The surface that this nanobody covers on the E3 ubiquitin-protein ligase TRIM7-like of Cryptodira is built mostly from loops. It mixes tryptophan and leucine side chains with acidic residues, and the starting binder meets it chiefly through CDR2 and CDR3.

Target sequence: WEKWKSQQPVEISSGLEEGIHIFMKKYTILKKTLQKFKDTLSSELEREWANVTLDPDTAHELLTLSEDGKTVSWGGWHVLPHNSKRFNLAPCVLGCEGFISGRHYWEVGDGGDWWAVGVARESVRREEWIRCDPEEGIWALSLHTNQDFAFTCPLTLSWSPKRIRVSLDYEGGQVAFFDANSWASIFTFPPASFAGERIFPFFWVHGDDSQLRLYP

Starting nanobody sequence: QVQLVETGGGLVQAGGSLRLSCAASGRLSSLSIMAWFRQAPGTEREFVALITRGGSTHYADSVKGRFVISRDNDKNMAYLQMNSLKSEDTAIYYCGAQKKYSPLDPSTIEAYDYWGQGTQVTVSS

Predicted complex (target, then binder):
């Protein structure tokens, strides 16, 4: 009778239950770690999305900007006050905010037949004709149907994506372009040095049916 | 259509001044850019100065600070005031105009739709 009490079977399942608990803890930790990584990545992408608006002080006299600063179109002769920041010959405009650090992107769409988008140095020439050339401080991708524009903006698309993502990595000296719908790379410029200079979003619009819209 | 006629050319001594005029027979206010080019014997026609419809100006380096371009849309006139003339300024001066904005560099002759016949400027030493 007392031998039976002293020989109670050890719970053979206790080692299995402890093993299950350890596994469930590790799984929970992994799941939480994965969720934190997802949340961090989403937060970083949202912080890099620049809210670009167009700077009317830089806009060429032939360009019409919307009140919200999100649309530029060709047309209309504007009587504008003198401004040393204004593009006098080329129908260009800059974004209001220039960048001196970090990674930024914005999206451009609803373009017509004749436009260019990219970035420009603050020092880009305003009073003279310009070309879309990194040596002149302009990194731009264009769409045009007129071969005469190719002398000005040689980097051109053979197709019209609905929306282009422009990406700037200041420290990396990189300017890149993506199809915003497919996420496919369109073009990446060779690395450059911005040398502490402010870099602005850049837009060129030419012709009666040409406009650009900024997103967000 | 638009016709351009240059006047005011002539002979002048070095250091002197001349004022060239370009009269348009059509509506000058419909023109986007007006410009002056020049051609010396044995050379190609070269850019001198331009003025936009909005009044913005651009000059070749060789004339910057000496020449002043202006336009009067009410009188259908464009002007080139040439000061401190040098012998290398001797050329035939042509007025050009574009009706619509061109996608071409406006310092090139191909960017212009209308041309005058030219006026001779001779600078003697």
């Amino acid at each position: 009778w007392e031998k039976w009490k002293s020989q109670q079977p050890v719970e053979i399942s206790s080692g299995l239950e402890e093993g299950i608990h350890i596994f469930m803890k590790k799984y929970t930790i992994l799941k939480k770690t994965l969720q934190k990584f997802k949340d961090t990545l989403s937060s970083e992408l949202e912080r890099e999305w620049a809210n670009v608006t167009l700077d009317p002080d830089t806009a060429h006299e032939l360009l019409t900007l919307s009140e919200d600063g999100k649309t530029v179109s060709w047309g209309g002769w504007h009587v504008l006050p003198h401004n040393s920041k204004r593009f006098n010959l080329a129908p260009c405009v800059l974004g209001c905010e220039g960048f001196i650090s970090g990674r930024h992107y914005w999206e451009v769409g609803d373009g017509g037949d004749w436009w260019a988008v990219g970035v420009a140095r603050e020092s880009v020439r305003r009073e003279e004709w310009i070309r879309c050339d990194p040596e002149e401080g302009i990194w731009a991708l264009s769409l045009h149907t007129n071969q005469d524009f190719a002398f000005t903006c040689p980097l051109t698309l053979s197709w019209s994506p609905k929306r282009i993502r422009v990406s700037l990595d200041y420290e990396g000296g990189q300017v890149a372009f993506f199809d915003a719908n497919s996420w496919a790379s369109i073009f990446t410029f060779p690395p450059a040095s911005f040398a502490g200079e402010r870099i602005f979003p850049f837009f060129w619009v030419h012709g009666d049916d040409s406009q650009l819209r900024l997103y967000p | 259509q638009v016709q351009l006629v240059e006047t005011g050319g002539g002979l002048v001594q070095a250091g002197g001044s001349l004022r060239l005029s370009c009269a348009a027979s059509g509506r000058l206010s419909s023109l986007s850019i007006m410009a002056w080019f020049r051609q010396a014997p044995g050379t190609e026609r070269e850019f001198v100065a331009l003025i936009t419809r909005g009044g913005s100006t651009h000059y070749a380096d060789s004339v910057k600070g000496r020449f002043v371009i202006s336009r009067d849309n009410d009188k259908n006139m464009a002007y080139l005031q040439m000061n401190s003339l040098k012998s290398e300024d001797t050329a035939i001066y042509y007025c050009g105009a574009q009706k619509k904005y061109s996608p071409l560099d406006p310092s090139t002759i191909e960017a212009y739709d209308y041309w005058g016949q030219g006026t001779q400027v001779t600078v003697s030493s």

All structures here are computed, and every verdict on binding is a prediction drawn from them, not a measurement. Numbering runs sequentially along each chain, without an antibody scheme. Mutations always refer to the binder, and each candidate is made from the best design so far, called the template.

At the outset, binder Y101 occupies a largely aromatic pocket, while the neighbouring CDR3 residues P103 to P106 lie across target W114, W129, D148 and F149. Binder S32 and R53 rest on target W77, and binder S56 and H58 cover target N88, L89 and E128.

The first candidate is Y101H/L104K, in CDR3, where Y101 contacts target L62, W74, P91, W129 and H206, and L104 lies against target D148. The predicted affinity conferred by the pair roughly equals that of the template, which is retained. H101 loses target W74 but hydrogen-bonds to the backbone of target L89, and K104 forms a salt bridge with target D148. The charge pair may offset the poorer packing of a smaller ring.

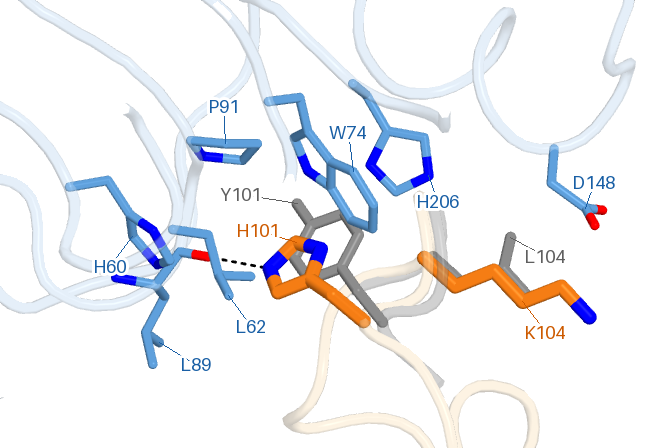
Y101H/L104K beside target W74, L89, D148 and H206, with old side chains in gray, new ones in orange and target residues in blue. Throughout, dashed lines are the polar contacts of just the one model drawn; some don't hold up in repeat predictions, and the text doesn't count them.

S102Y/D105W replaces a serine that grazes target W129 and H206 and an aspartate that rests on W129. Modeling suggests that the binder loses much of its affinity, and the template stands. The variant cannot be placed reliably, so its contacts are unknown. Two added aromatic side chains may be more than this part of CDR3 can accommodate.

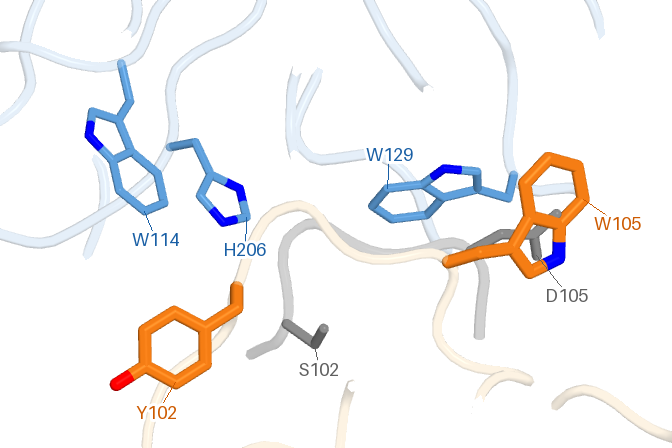
S102Y/D105W with target W114, W129 and H206.

Y101F/P106S removes the hydroxyl from the pocket tyrosine and replaces a proline lying on target W129. In the model, this variant seems to bind far less strongly than the template and is set aside. No dependable binding mode emerges. Serine could loosen the loop and give up proline's contact with the indole ring, although the two mutations are not tested separately.

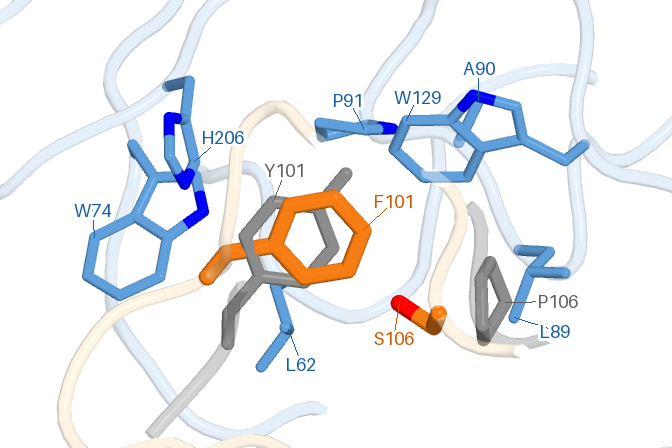
Y101F/P106S with target W74, P91, W129 and H206.

Y101F/L104R makes the same change in the pocket and replaces the leucine beside target D148. Against the template, its predicted binding is judged better, and both mutations are carried forward. F101 keeps most of the tyrosine's partners, trading target L62 for W204. R104 forms a salt bridge with target D148 and also reaches target F151. Elsewhere, binder P103 gains contact with target D148, and binder S32 leaves target W77. Arginine plausibly suits a site offering both a carboxylate and an aromatic ring, but the more hydrophobic F101 may share the credit.

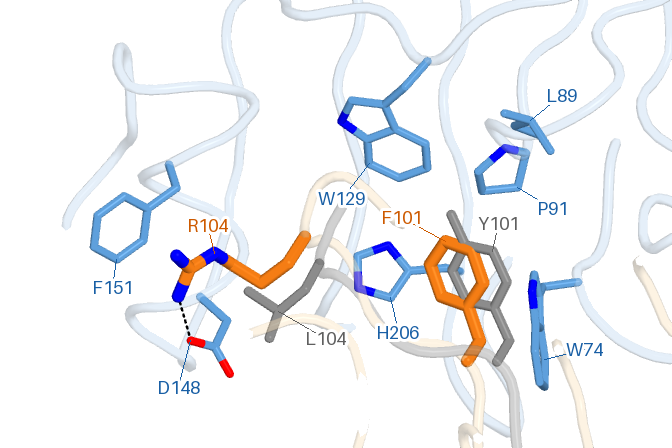
Y101F/L104R with target W74, W129, D148 and F151.

D105L/P106W alters adjacent CDR3 residues that both lean on target W129. The computed affinity trails that of the template by a wide margin, and the pair is dropped. The model offers no trustworthy arrangement of the complex. Extra hydrophobic bulk, or the loss of proline's constraint, may disturb a loop already fitted to the tryptophan.

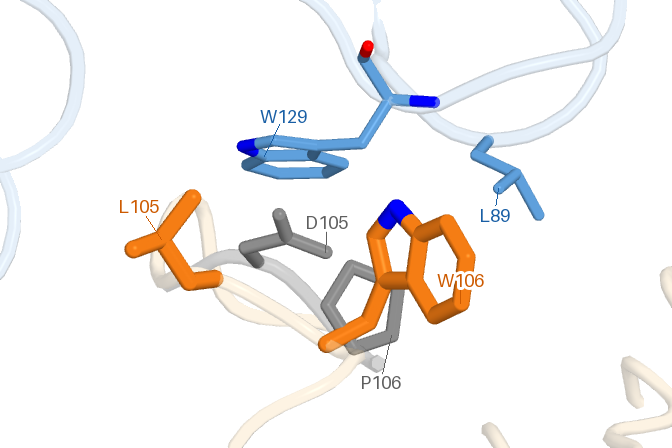
D105L/P106W laid onto the template's pose, with target L89 and W129.

L50R/P103H changes a CDR2 leucine that only brushes target L89, together with a CDR3 proline that contacts target D148, F149 and H206 and hydrogen-bonds through its backbone to target T152. Modeling points to a large loss of affinity, so the template is kept. New contacts cannot be assigned with confidence. Both mutations put larger, polar groups where nonpolar ones sat, which could be costly at a close interface.

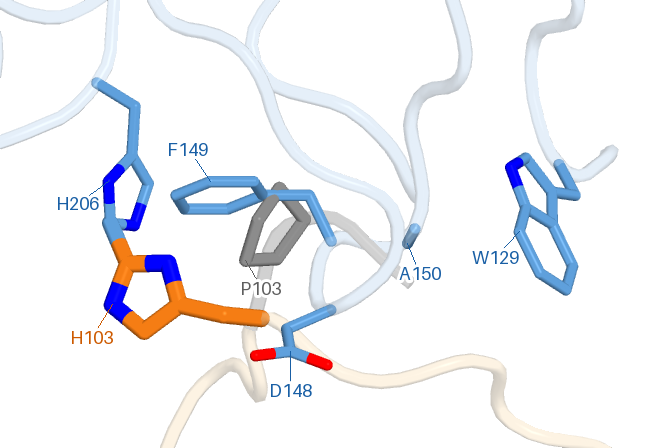
P103H with target W129, D148, F149 and H206.

L50F/P103L gives hydrophobic replacements to the same leucine near target L89 and the same proline against target F149. This variant also appears, by prediction, to bind far more weakly than the template and is discarded. Its position on the target is unresolved. Polarity alone therefore seems insufficient to explain both results, and the proline's shape or limited room at position 50 may matter more.

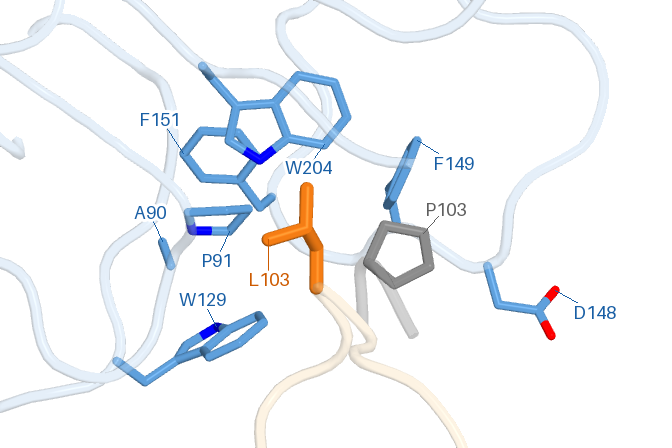
P103L with target W129, D148, F149 and F151.

G54S/P106L replaces a CDR2 glycine, whose backbone hydrogen-bonds to target E61, and the proline on target W129. Its modeled binding is judged much worse than the template's, and neither mutation is kept. With no reliable complex to inspect, the cause is conjectural: glycine permits unusual backbone angles and proline restricts them, so either substitution could reshape its loop.

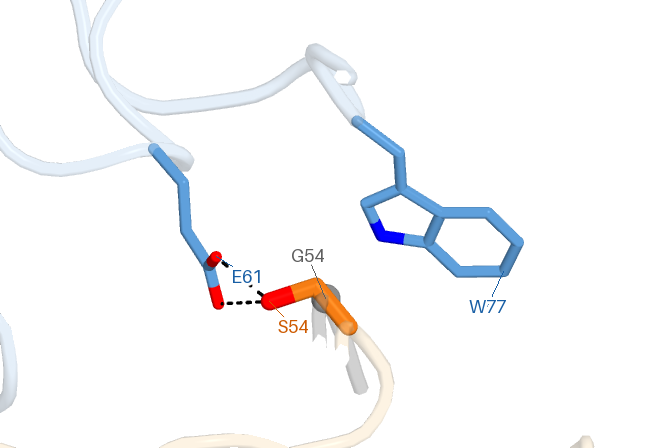
G54S with target E61 and W77.

G54K/D105W again changes the glycine bonded to target E61, now with the aspartate on target W129. The expected affinity falls far below that of the template, which stays in place. The variant finds no well-defined pose. Any attraction between lysine and target E61 is apparently outweighed, perhaps by strain in the CDR2 turn or by the bulk of W105.

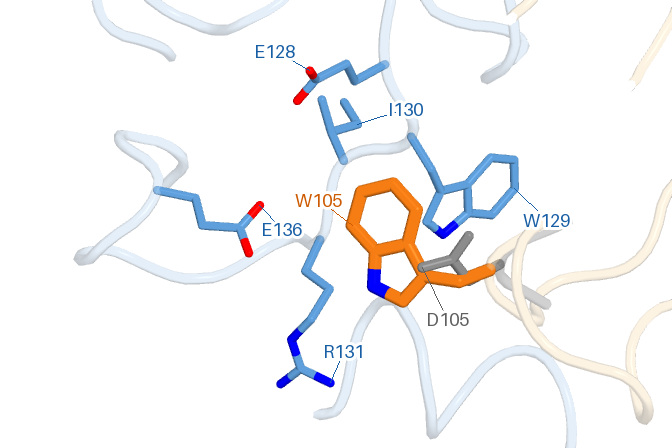
D105W laid onto the template's pose, with target E128, W129 and R131.

F101Y/R104I restores the hydroxyl to the pocket ring and replaces the arginine that engages target D148 and F151. Modeling suggests that the binder loses affinity, and the template is unchanged. Y101 now contacts target H60, L62 and W74 and makes a backbone hydrogen bond to target H206, but leaves target P91, W129 and W204. Binder H58 regains target L89. I104 still touches target D148, without the salt bridge or the F151 contact. Either the missing charge or the altered ring packing could account for the decline.

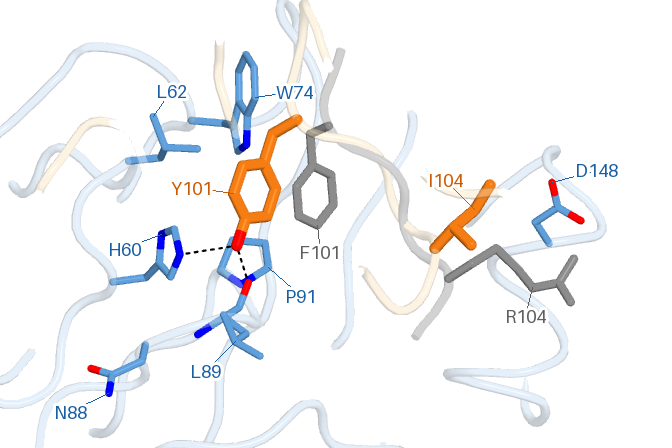
F101Y/R104I with target H60, L62, W74 and D148.

L31E/H58Y changes a CDR1 leucine with no persistent target contact and a CDR2 histidine lying on target E128. The variant is predicted to bind more strongly than the template and takes its place. E31 settles against target L62 and W74 and hydrogen-bonds to the latter, although it approaches the like charge of target D208. Y58 spans target L89 and E128, and binder L50 now rests on L89 too. The gain may come from recruiting position 31, from the larger ring at 58, or from both.

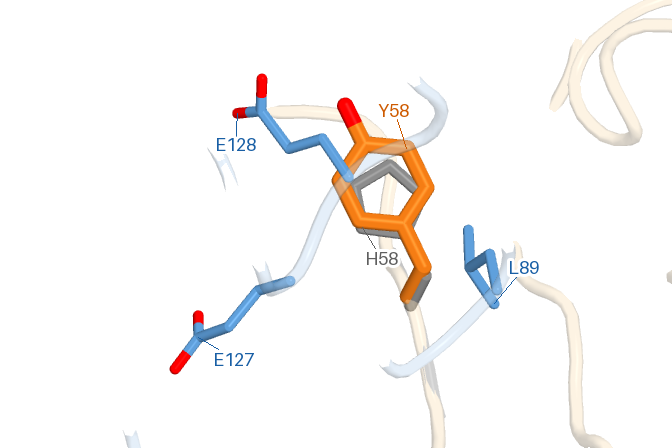
H58Y with target L89, E127 and E128.

S30M/I109E alters one residue in CDR1 and one in CDR3, neither in regular contact with the target. Its computed binding is judged about equivalent to the template's, and it is not adopted. M30 only skims target L62 and E109 remains unengaged, which probably explains why little changes.

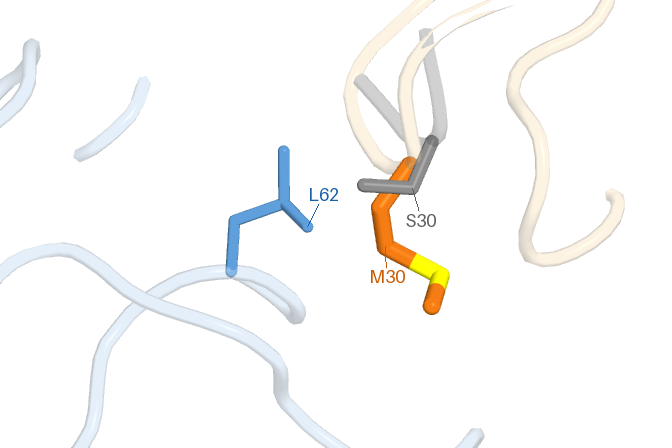
S30M with target L62.

E31L/R104L restores two starting leucines, removing the glutamate on target L62 and W74 and the arginine on target D148 and F151. The predicted affinity lags far behind that of the template, so E31 and R104 remain. L31 makes no lasting contact, and L104 merely lies against target D148. This suggests that at least one of the charged residues matters considerably, even with Y58 and F101 present.

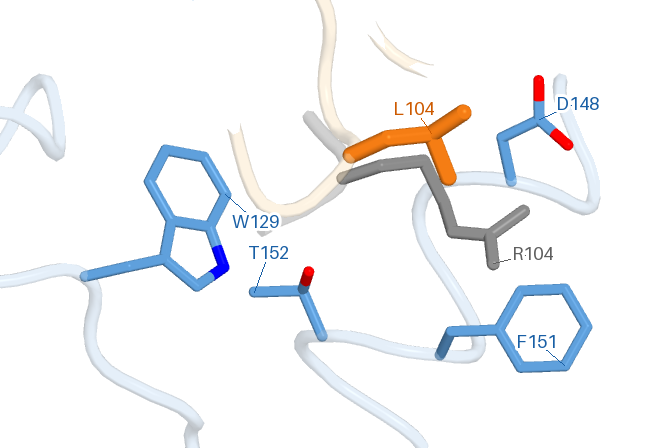
R104L with target W129, D148, F151 and T152.

S56K/P103M replaces a CDR2 serine on target N88 and the proline against target D148, F149 and H206. Modeling indicates a loss of affinity, and the candidate is set aside. Yet K56 adds a hydrogen bond to target H82, M103 keeps the proline's contacts while reaching target W114 and N146, and binder F101 gains target L62. The contacts do not explain the result, although lost rigidity would fit every substitution tried at position 103.

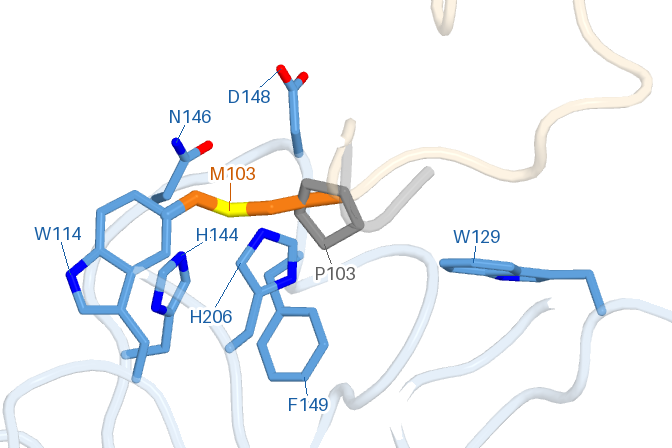
P103M with target W114, N146, D148, F149 and H206.

S30M/R53G changes the unengaged CDR1 serine and a CDR2 arginine that lies on target W77. In the model, this variant seems to bind more strongly than the template, and both mutations are adopted. M30 now rests on target W77, while G53 makes only glancing contact with target E61 and W77. Since S30M brings no evident gain alongside I109E, removing the arginine may open the indole face to methionine, though glycine could also help the turn by itself.

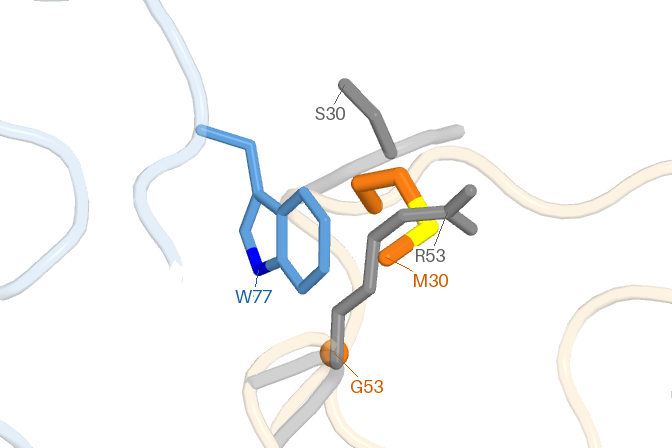
S30M/R53G with target W77.

The best design overall is thus S30M/L31E/R53G/H58Y/Y101F/L104R, predicted to bind far better than the starting nanobody. Its interface is modeled with confidence and includes hydrogen bonds from binder T52 to target E61 and from binder Y58 to target E128. Binder E31 still lies against target W74, although their hydrogen bond no longer appears.

Final nanobody sequence: QVQLVETGGGLVQAGGSLRLSCAASGRLSMESIMAWFRQAPGTEREFVALITGGGSTYYADSVKGRFVISRDNDKNMAYLQMNSLKSEDTAIYYCGAQKKFSPRDPSTIEAYDYWGQGTQVTVSS

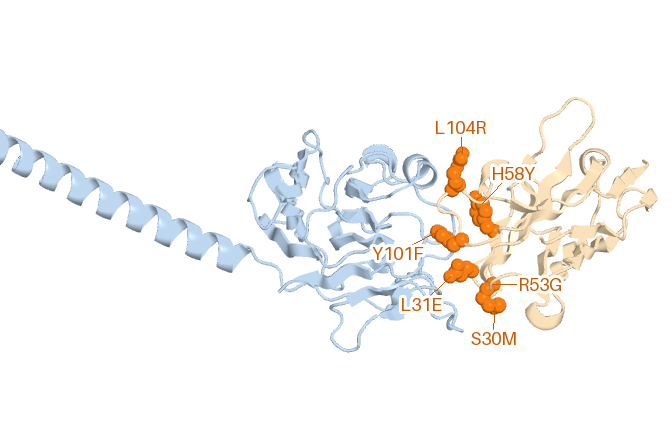
The whole final complex, with the target in pale blue, the binder in pale orange and the side chains that differ from the start as orange spheres.

Against this target, the predictions favor a CDR3 with phenylalanine at 101, in the pocket formed by target W74, P91, W129 and H206, and arginine at 104, pairing with target D148 beside F151. Around this core they favor glutamate at 31 against target L62 and W74, tyrosine at 58 across target L89 and E128, and methionine at 30 on target W77, accompanied by glycine at 53. Because the mutations come in pairs, these preferences are best supported as combinations.

The predictions also favor keeping binder G54, P103 and P106, which contact the target and probably set the shape of their loops. They argue against aliphatic replacements for the arginine at 104 and, more tentatively, against added bulk at binder positions 50, 102 and 105. Larger side chains that add contacts do not necessarily improve predicted binding, particularly when they displace a loop proline.